# Residue replacements in a minibinder against a bacterial lipoprotein

The target was a bacterial lipoprotein, possibly just one domain of it.

Target sequence: MKSTLTNAGKKALATACVGILALSLASCSNGDVSNAGDSRKIVGYDEINKEYRESIGKLSWPQDYTPPESMPSDSGTSFQQGWGDTQASNLFQCAWEKEWLNTYSSQPERSEEALKELEKVPEMGFMSPDRADDATRRFFKDNIDKAKLGDPSGIQQDVTANCPAS

Starting binder sequence: GIETYELDLEVDLENKKLTIKKITVERGINKPKRVEVEYSVETSEGVETYITFFPGFDIDLESIVEALVKLLQ

In silico complex, binder last:
């Protein structure tokens, strides 16, 4: 559902959506504070950009790629903790996938390094159940399994659909 | 794709009222990208509207509400 409705239709549709979503929430109920100590705090740009930069600094990068030094600034918005790490992790995945695609047919040492780095991805925080679903994890695993057999089709699909053009 | 949900979900807190107005979900192929939540907070001093980005996960309204309530406490 991608449409935006008028104010009157918005309230009527929102009431219906809230009713459906509320029923789903009633089955899962969120009035409980059982998640105390959760790292899901909502923070501003400075703190989330610090998270991003820390994640960038902990990761290894292909020789031909330099990640952005900072995330885009956007005054008046906030972010749940994990957003900065997820952005850095997505760049990491995309950079090594592109490296592998560029090297798998003719540069075995670089392509082997790229696969080794990509094998870290399933254990990174952005792939946890809080930030990714089973389909996302399975898609990535299948892509790497194909890549190990010399089949670029999975990684190519991921780069084309999900990575920035540069 | 992009999916937008227009809402009017109200949550009463001790000295304020939270209203979740809109949730926008962006997905890639087999990859959640982000969830954007627009909400308002009403206090004795007026009503302010905010936008918060959540890392890419399936829409989970209960988790969004929990995080916003923690922010506003």
């Amino acid at each position: 559902m991608k449409s935006t409705l008028t104010n009157a239709g918005k309230k009527a549709l929102a009431t219906a959506c809230v009713g459906i979503l509320a029923l789903s929430l009633a089955s899962c109920s969120n009035g409980d504070v059982s998640n105390a100590g959760d790292s899901r705090k909502i923070v501003g740009y400075d703190e989330i950009n610090k998270e991003y930069r820390e994640s960038i600094g902990k990761l290894s990068w292909p020789q031909d790629y330099t990640p952005p030094e900072s995330m885009p600034s956007d005054s008046g918005t906030s972010f749940q903790q994990g957003w900065g790490d997820t952005q850095a992790s997505n760049l990491f995945q995309c950079a090594w996938e592109k490296e592998w695609l560029n090297t798998y047919s003719s540069q075995p040492e670089r392509s082997e390094e790229a696969l080794k780095e990509l094998e870290k991805v399933p254990e990174m925080g952005f792939m946890s159940p809080d930030r990714a679903d089973d389909a996302t994890r399975r898609f990535f695993k299948d892509n790497i399994d194909k890549a190990k057999l010399g089949d670029p089709s999975g990684i190519q699909q991921d780069v084309t659909a999900n990575c920035p053009a540069s | 794709g992009i999916e937008t949900y227009e809402l009017d979900l109200e949550v009463d807190l001790e000295n304020k009222k939270l209203t979740i107005k809109k949730i926008t979900v962006e997905r890639g192929i087999n990859k959640p990208k982000r969830v954007e939540v627009e909400y308002s907070v009403e206090t004795s001093e007026g009503v302010e509207t905010y936008i918060t980005f959540f890392p890419g996960f399936d829409i989970d309204l209960e988790s969004i509400v929990e995080a916003l309530v923690k922010l506003l406490q």

All structures and outcomes here came from computed predictions of the interface, and none was measured.

## Glu3Thr

Binder Glu3, in the first strand, only grazed target Lys2. Replacing it with threonine left predicted binding about the same. Thr3 had no lasting contact with the target, although the binder moved and its Arg27 formed a salt bridge with target Asp133. Position 3 was probably too peripheral to matter much, and the starting design was kept.

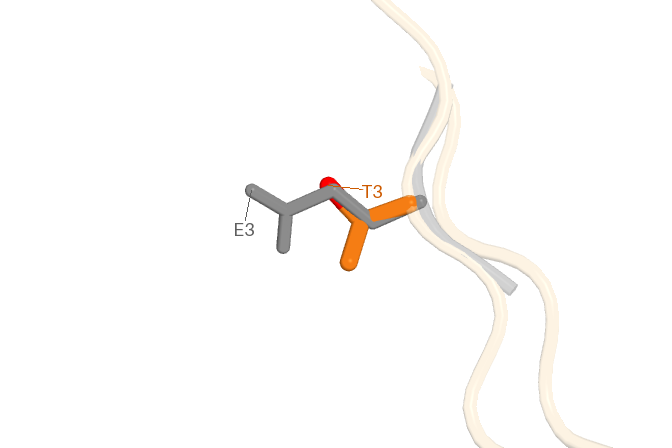
Glu3Thr, with the old binder overlaid on the new pose, the old side chain gray and the new one orange; target residues, blue in close-ups, are too distant to be drawn here. Dashes in these pictures mark polar contacts in a single prediction; only those that persist from model to model count as bonds in the text.

## Glu66Lys

Glu66, on the binder's helix, had no consistent partner on the target. With lysine there, the modelled interface was essentially no better or worse. Lys66 brushed target Asn35, and binder Lys70 gained a hydrogen bond to the backbone of target Ser39. These polar contacts apparently added little, and Glu66 stayed.

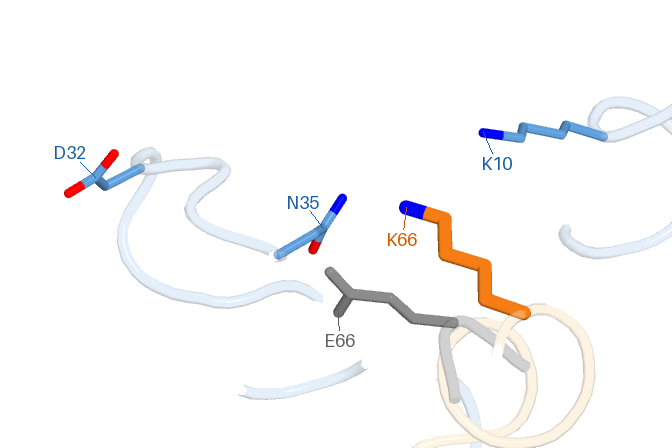
Glu66Lys, shown with target Lys10, Asp32 and Asn35.

## Phe53Leu

Phe53 sat in the binder's fifth strand, where its backbone paired with target Ser78 and Gln80 and its ring lay against target Phe79 and Trp83. The modelled interface improved when it became leucine.

Leu53 preserved the strand pairing, still met both aromatic residues, and also reached target Thr77. A branched aliphatic side chain may have fitted this surface more comfortably than a flat, rigid ring while still covering its nonpolar atoms. This mutant became the best design so far.

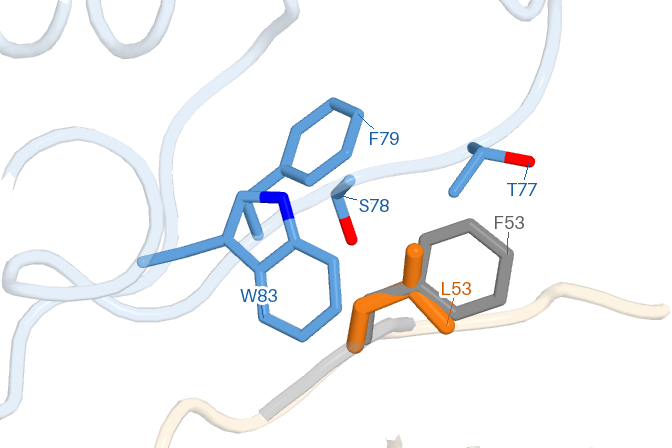
Phe53Leu, with the old binder overlaid on the new pose, beside target Thr77, Ser78, Phe79 and Trp83.

## Leu53Ala

Binder Leu53, in contact with target Thr77, Phe79 and Trp83, was cut back to alanine. Predicted binding was far weaker than for the best design so far.

Ala53 kept the backbone hydrogen bonds and still touched both aromatics, but it no longer reached Thr77, and binder Phe57 came away from target Asp133. A lone methyl group probably buried too little of the aromatic patch, which suggested that strand pairing needed support from the side chain. Leu53 was retained.

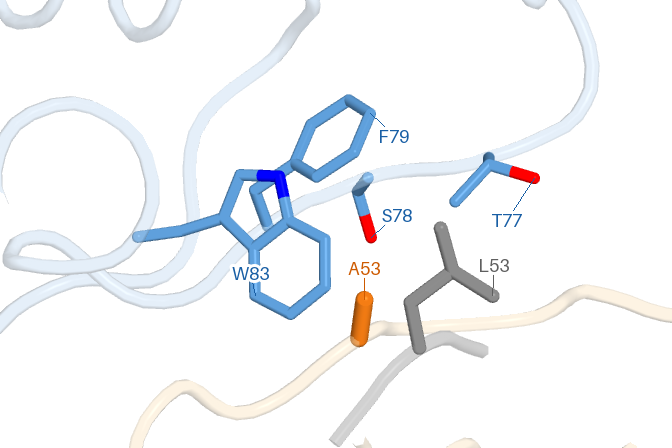
Leu53Ala, shown with target Thr77, Ser78, Phe79 and Trp83.

## Gly28Ala

Gly28, in the binder's third strand, made only glancing contact with target Asn162. On replacement with alanine, the modelled interface deteriorated. Ala28 rested against target Ala161, but neighbouring binder Ile29 lost its backbone hydrogen bond to target Asn162. Glycine allows close approaches and backbone angles that other residues find difficult, and either may have been needed here. The replacement was dropped.

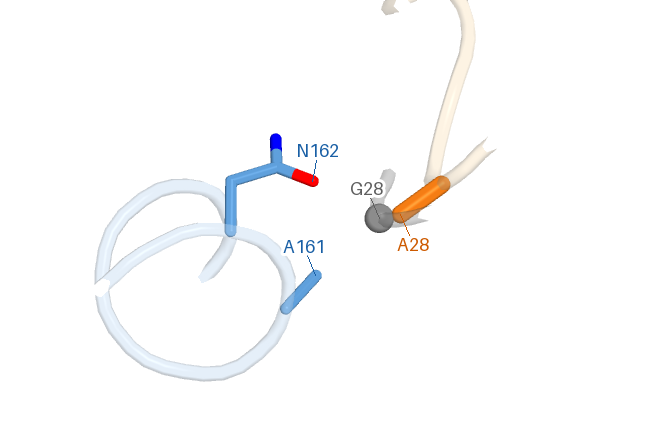
Gly28Ala, next to target Ala161 and Asn162.

## Leu71Phe

Leu71, near the end of the binder's helix, leaned on target Ile42. Phenylalanine at this position gave stronger predicted binding.

The ring touched target Ser78 as well as Ile42. As the binder settled, its Ile51 gained a backbone hydrogen bond with target Gly76, extending the strand pairing, and its Pro55 reached target Thr86. The larger side chain plausibly filled spare room between the helix and the target's strand. Leu71Phe was carried forward with Phe53Leu.

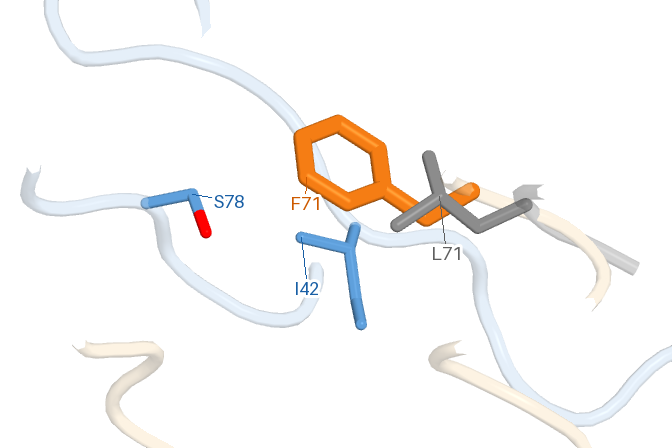
Leu71Phe, shown with target Ile42 and Ser78.

## Ala67Ser

Ala67, one turn earlier on the binder's helix, also touched target Ile42. Changing it to serine improved the modelled interface.

Ser67 stayed against Ile42 and added a hydrogen bond to the backbone of target Arg40. Binder Glu66 formed a salt bridge with that same arginine, binder Phe54 regained contact with target Ile42, and binder Phe57 met target Ala132. The small hydroxyl probably helped anchor the helix without crowding it. The best design so far now carried Phe53Leu + Leu71Phe + Ala67Ser.

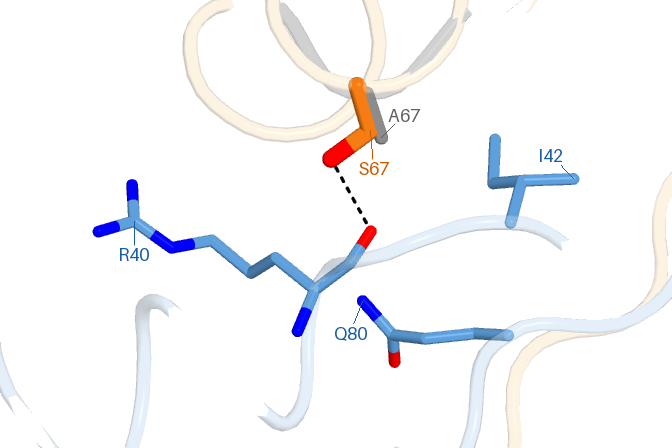
Ala67Ser, with the old binder overlaid on the new pose, near target Arg40, Ile42 and Gln80.

## Pro32Leu

Pro32, in the binder's fourth strand, nestled against target Ala132 and Thr136. The leucine mutant had weaker predicted binding and was set aside.

Leu32 found no stable contact, and binder Lys31 lost its hydrogen bond to target Gln93, although binder Lys33 gained one to the backbone of target Ala161. Proline's compact ring likely both fitted the surface and held this stretch of backbone in shape, which hydrophobicity alone could not replace.

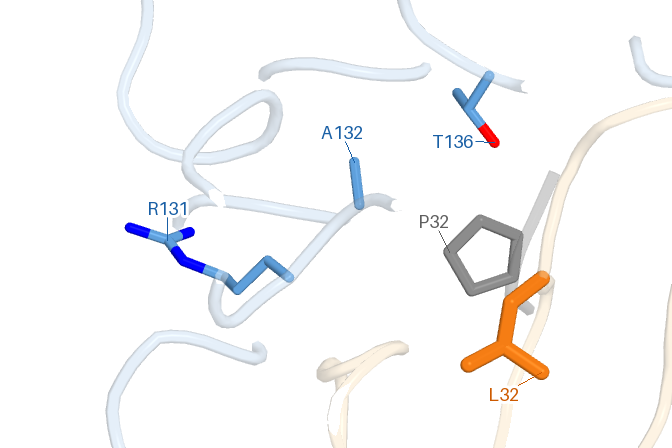
Pro32Leu, shown with target Arg131, Ala132 and Thr136.

## Pro55Asp

Binder Pro55, in the loop after the fifth strand, was surrounded by target Gln80, Gly82, Trp83, Thr86 and Arg131. With aspartate in its place, the modelled interface deteriorated.

Asp55 made salt bridges with target Arg40 and Arg131, a hydrogen bond to Thr86 and a backbone hydrogen bond to Gln80, while still touching Gly82 and Trp83. However, binder Pro32 parted from target Ala132, and binder Thr52 from target Phe79. Stripping water from a carboxylate in such an enclosed spot may have cost more than the new bonds repaid. Pro55 stayed.

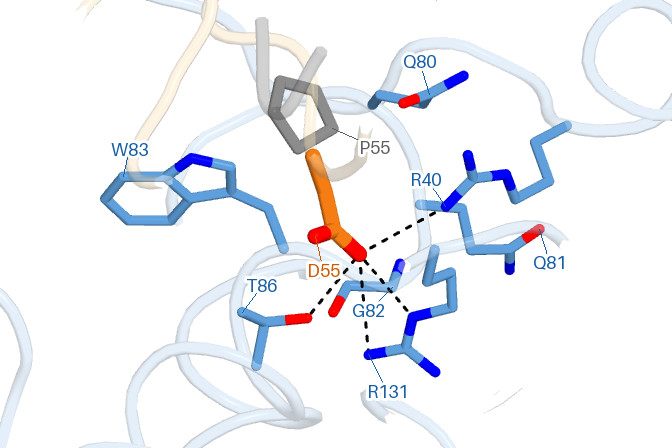
Pro55Asp, among target Arg40, Gln80, Gly82, Trp83, Thr86 and Arg131.

## Arg27Lys

In the best design so far, Arg27 of the binder's third strand formed a salt bridge with target Asp133. Predicted binding weakened when it was swapped for lysine.

Despite having the same charge, Lys27 held no contact with the target. Binder Phe57 also separated from target Arg131 and Ala132, and binder Pro55 from target Thr86. Arginine's longer reach and broad guanidinium group were probably needed to engage the aspartate, and it was kept.

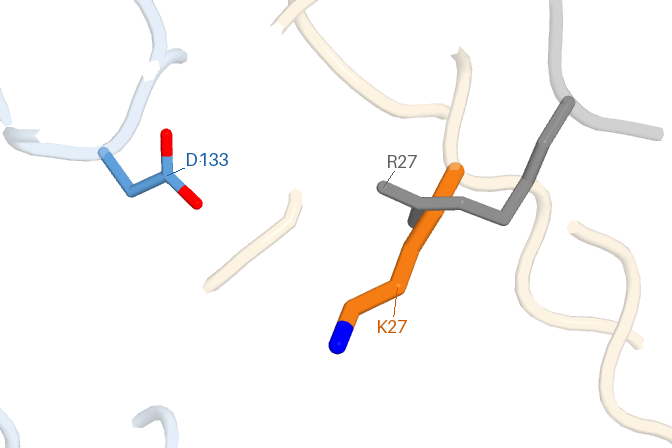
Arg27Lys, shown with target Asp133.

## Gly28Arg

Binder Gly28, just within reach of target Asn162, was replaced with arginine. The modelled interface deteriorated sharply, and glycine remained.

Arg28 lay against Asn162, and no contact loss elsewhere accounted for so large a drop. Taken with the alanine mutant, the result suggested that this position needed glycine's backbone freedom or its small size, with a bulky side chain tolerated even less than a methyl.

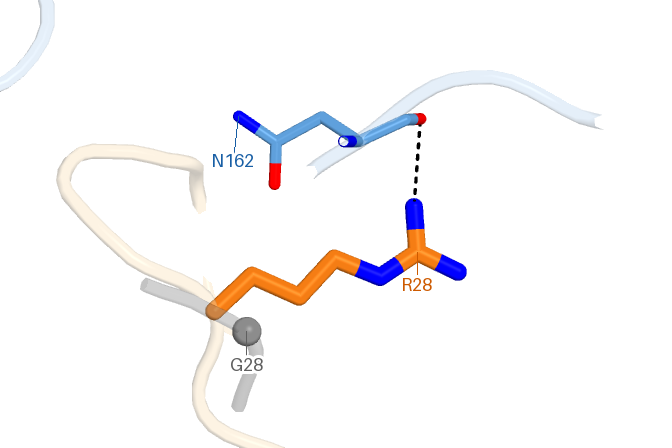
Gly28Arg, beside target Asn162.

## Asp60Phe

Asp60, in the loop before the binder's helix, did not regularly touch the target. Putting phenylalanine there made predicted binding weaker.

The ring found target Leu25, but binder Tyr50, Phe54 and Phe57 lost their contacts with target Gly76, Ile42 and Arg131, respectively. The new hydrophobic contact may have come at the price of unseating the established interface. This mutant was not carried forward.

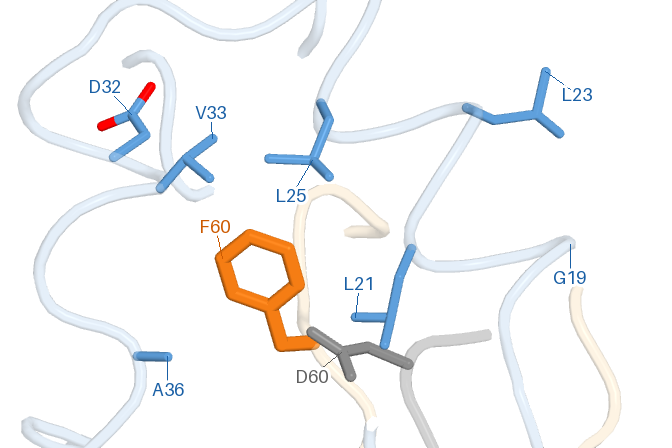
Asp60Phe, with target residues including Leu21, Leu23, Leu25 and Val33.

## Pro32Asp

This mutant put aspartate in place of binder Pro32, which contacted target Ala132 and Thr136. The modelled interface deteriorated, so proline was retained.

Asp32 ended up near target Asp133, where the like charges probably repelled. Binder Lys33 picked up target Asn162, but binder Phe54 left target Ile42, binder Phe57 left target Arg131, and binder Glu66 lost its bridge to target Arg40. Since uncharged leucine had also fared worse, losing proline's shape was likely part of the cost.

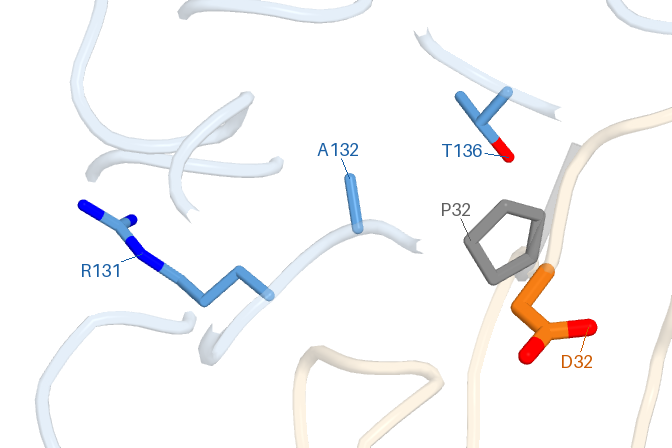
Pro32Asp, shown with target Arg131, Ala132 and Thr136.

## Leu53Tyr

Binder Leu53, seated against target Thr77, Phe79 and Trp83, was changed to tyrosine. The result was weaker predicted binding.

Tyr53 touched the same residues and preserved the strand pairing, while the salt bridge from binder Glu66 to target Arg40 disappeared. The local contacts did not explain the outcome. With phenylalanine, tyrosine and alanine all behind leucine, the site appeared to prefer a medium-sized aliphatic group, and Leu53 stayed.

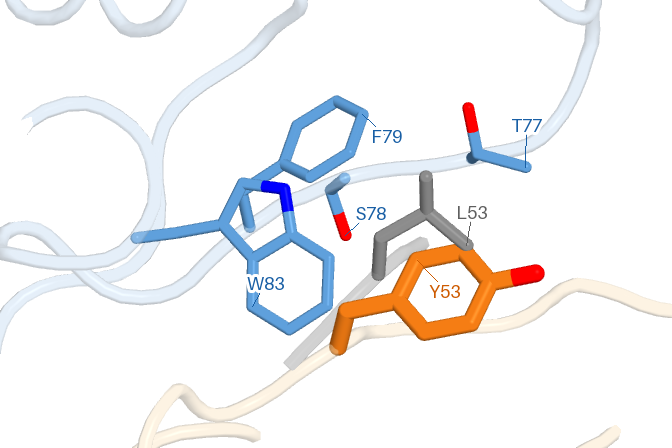
Leu53Tyr, beside target Thr77, Ser78, Phe79 and Trp83.

## Phe57Leu

Phe57, in a binder loop, lay across target Arg131, Ala132 and Asp133. The modelled interface deteriorated with leucine at this position.

Leu57 merely skimmed target Asp130, Arg131 and Asp133, and binder Glu66 no longer paired with target Arg40. A broad ring probably covered this target loop in a way the shorter side chain could not, so the exchange that had suited position 53 did not transfer. Phe57 was kept.

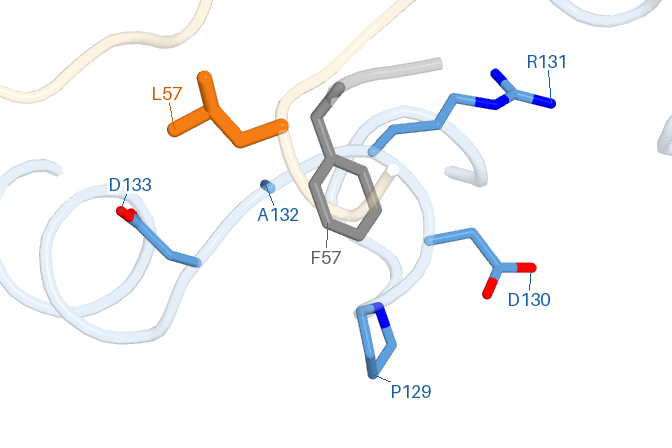
Phe57Leu, shown with target Pro129, Asp130, Arg131, Ala132 and Asp133.

## Ile29Pro

Binder Ile29, a loop residue, touched target Ala161 and made a backbone hydrogen bond to target Asn162. Predicted binding was little changed by proline.

Pro29 preserved both interactions, suggesting that the loop could accommodate the ring. Binder Glu66 and Ser67 lost their polar links to target Arg40, and the contacts did not show why that carried no clear cost. With no gain, the best design so far kept Ile29.

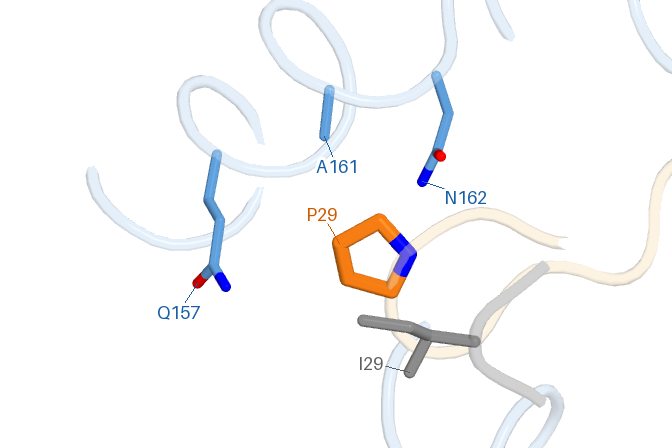
Ile29Pro, near target Gln157, Ala161 and Asn162.

## Glu62Met

Glu62, on the binder's helix, had no persistent contact with the target. Methionine there weakened predicted binding and was not adopted.

Met62 did not engage the target either, but the binder moved and its Phe54 lost touch with target Ile42. No direct contact explained the result, though an indirect effect of removing a surface charge was possible.

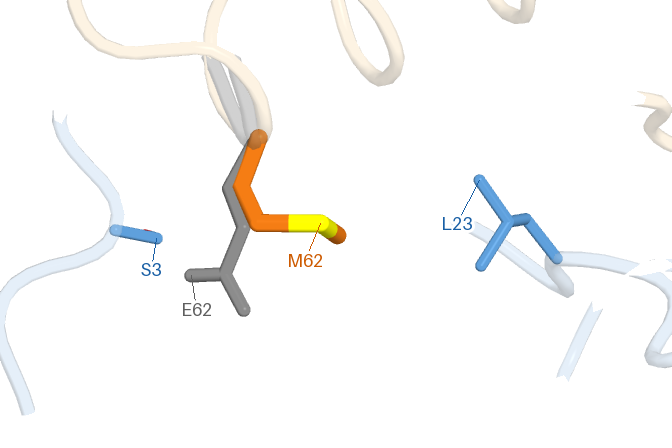
Glu62Met, with the old binder overlaid on the new pose and target Ser3 and Leu23 drawn.

## Pro55Ser

Serine replaced binder Pro55, which contacted target Gln80, Gly82, Trp83, Thr86 and Arg131. Predicted binding became much weaker.

The binder adopted a different arrangement on the target. Ser55 paired its backbone with target Ser78 and Gln80 and sat against Phe79 and Trp83, the place previously held by binder Leu53. Proline lacks the backbone NH used in ordinary strand pairing, so it may have helped fix the register as well as filling its own niche. Pro55 was retained.

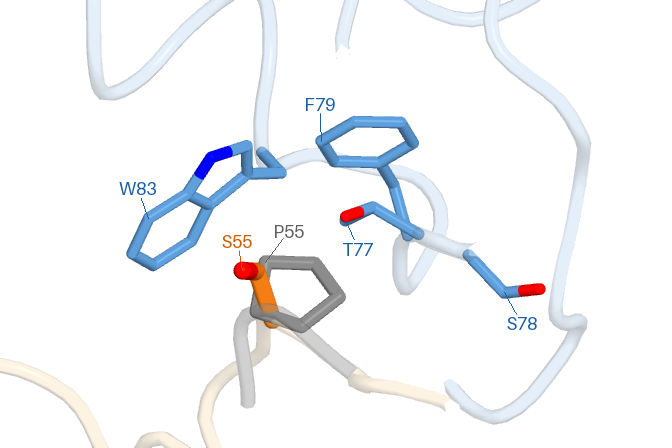
Pro55Ser, with the old binder overlaid on the new pose, beside target Thr77, Ser78, Phe79 and Trp83.

## Arg34Ile

Arg34, in the binder's fourth strand, rested on target Trp83. When it became isoleucine, the modelled interface deteriorated.

Ile34 still touched Trp83, but binder Pro32 lost target Ala132 and Thr136, and binder Tyr50 lost target Gly76. Arginine can lie along an indole ring, whereas the shorter, branched isoleucine may have reached it only by displacing its neighbours. Arg34 stayed.

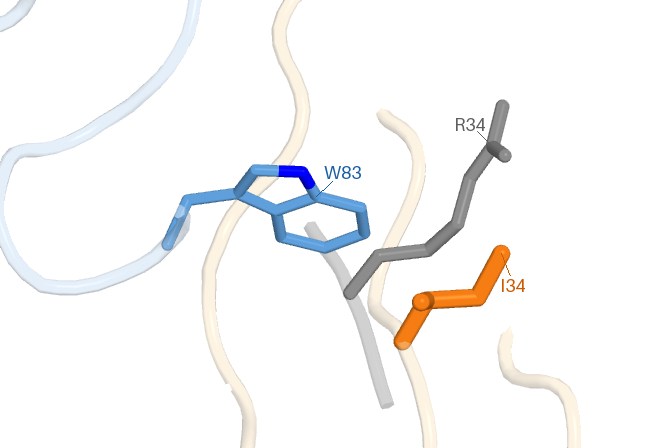
Arg34Ile, shown with target Trp83.

## Phe53Leu + Ala67Ser + Leu71Phe

The best design overall combined these three replacements, and its predicted binding was far stronger than that of the starting design.

Final binder sequence: GIETYELDLEVDLENKKLTIKKITVERGINKPKRVEVEYSVETSEGVETYITLFPGFDIDLESIVESLVKFLQ

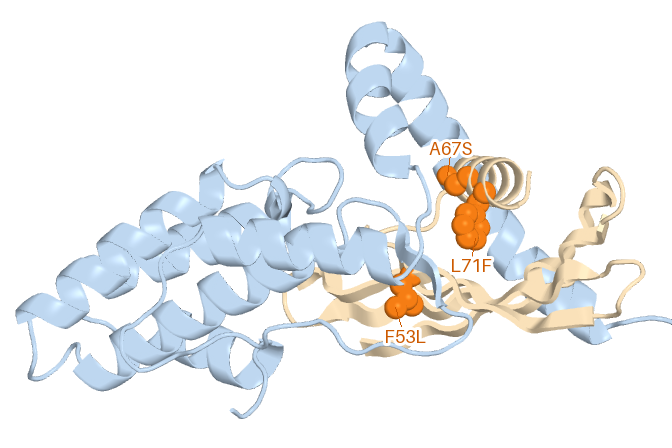
The whole final complex, with the target pale blue, the binder pale orange and the side chains of Phe53Leu + Ala67Ser + Leu71Phe as orange spheres.

The predictions favored a binder whose fifth strand paired, through positions 51 and 53, with the backbone of target Gly76, Ser78 and Gln80. Leucine was the best residue tried at binder position 53, facing target Phe79 and Trp83, and proline was preferred at 55. On the binder's helix, they favored a large aromatic at 71 against target Ile42 and Ser78, and a small hydroxyl at 67 beside the backbone of target Arg40.

Around that core, the preferred binder residues were arginine at 27 for target Asp133, a broad ring at 57 over target Arg131 to Asp133, and arginine at 34 on target Trp83. Binder Gly28 and Pro32 seemed to shape the segment that reached target Thr136 and Asn162.

The models argued against adding a side chain at binder position 28, replacing either of those prolines, placing alanine or an aromatic at 53, shortening residues 27, 34 or 57, and making the acidic residues at 60 or 62 hydrophobic. Extra salt bridges or nonpolar contacts were not enough by themselves, and the replacements that strengthened predicted binding were modest ones that built on contacts the residue already had.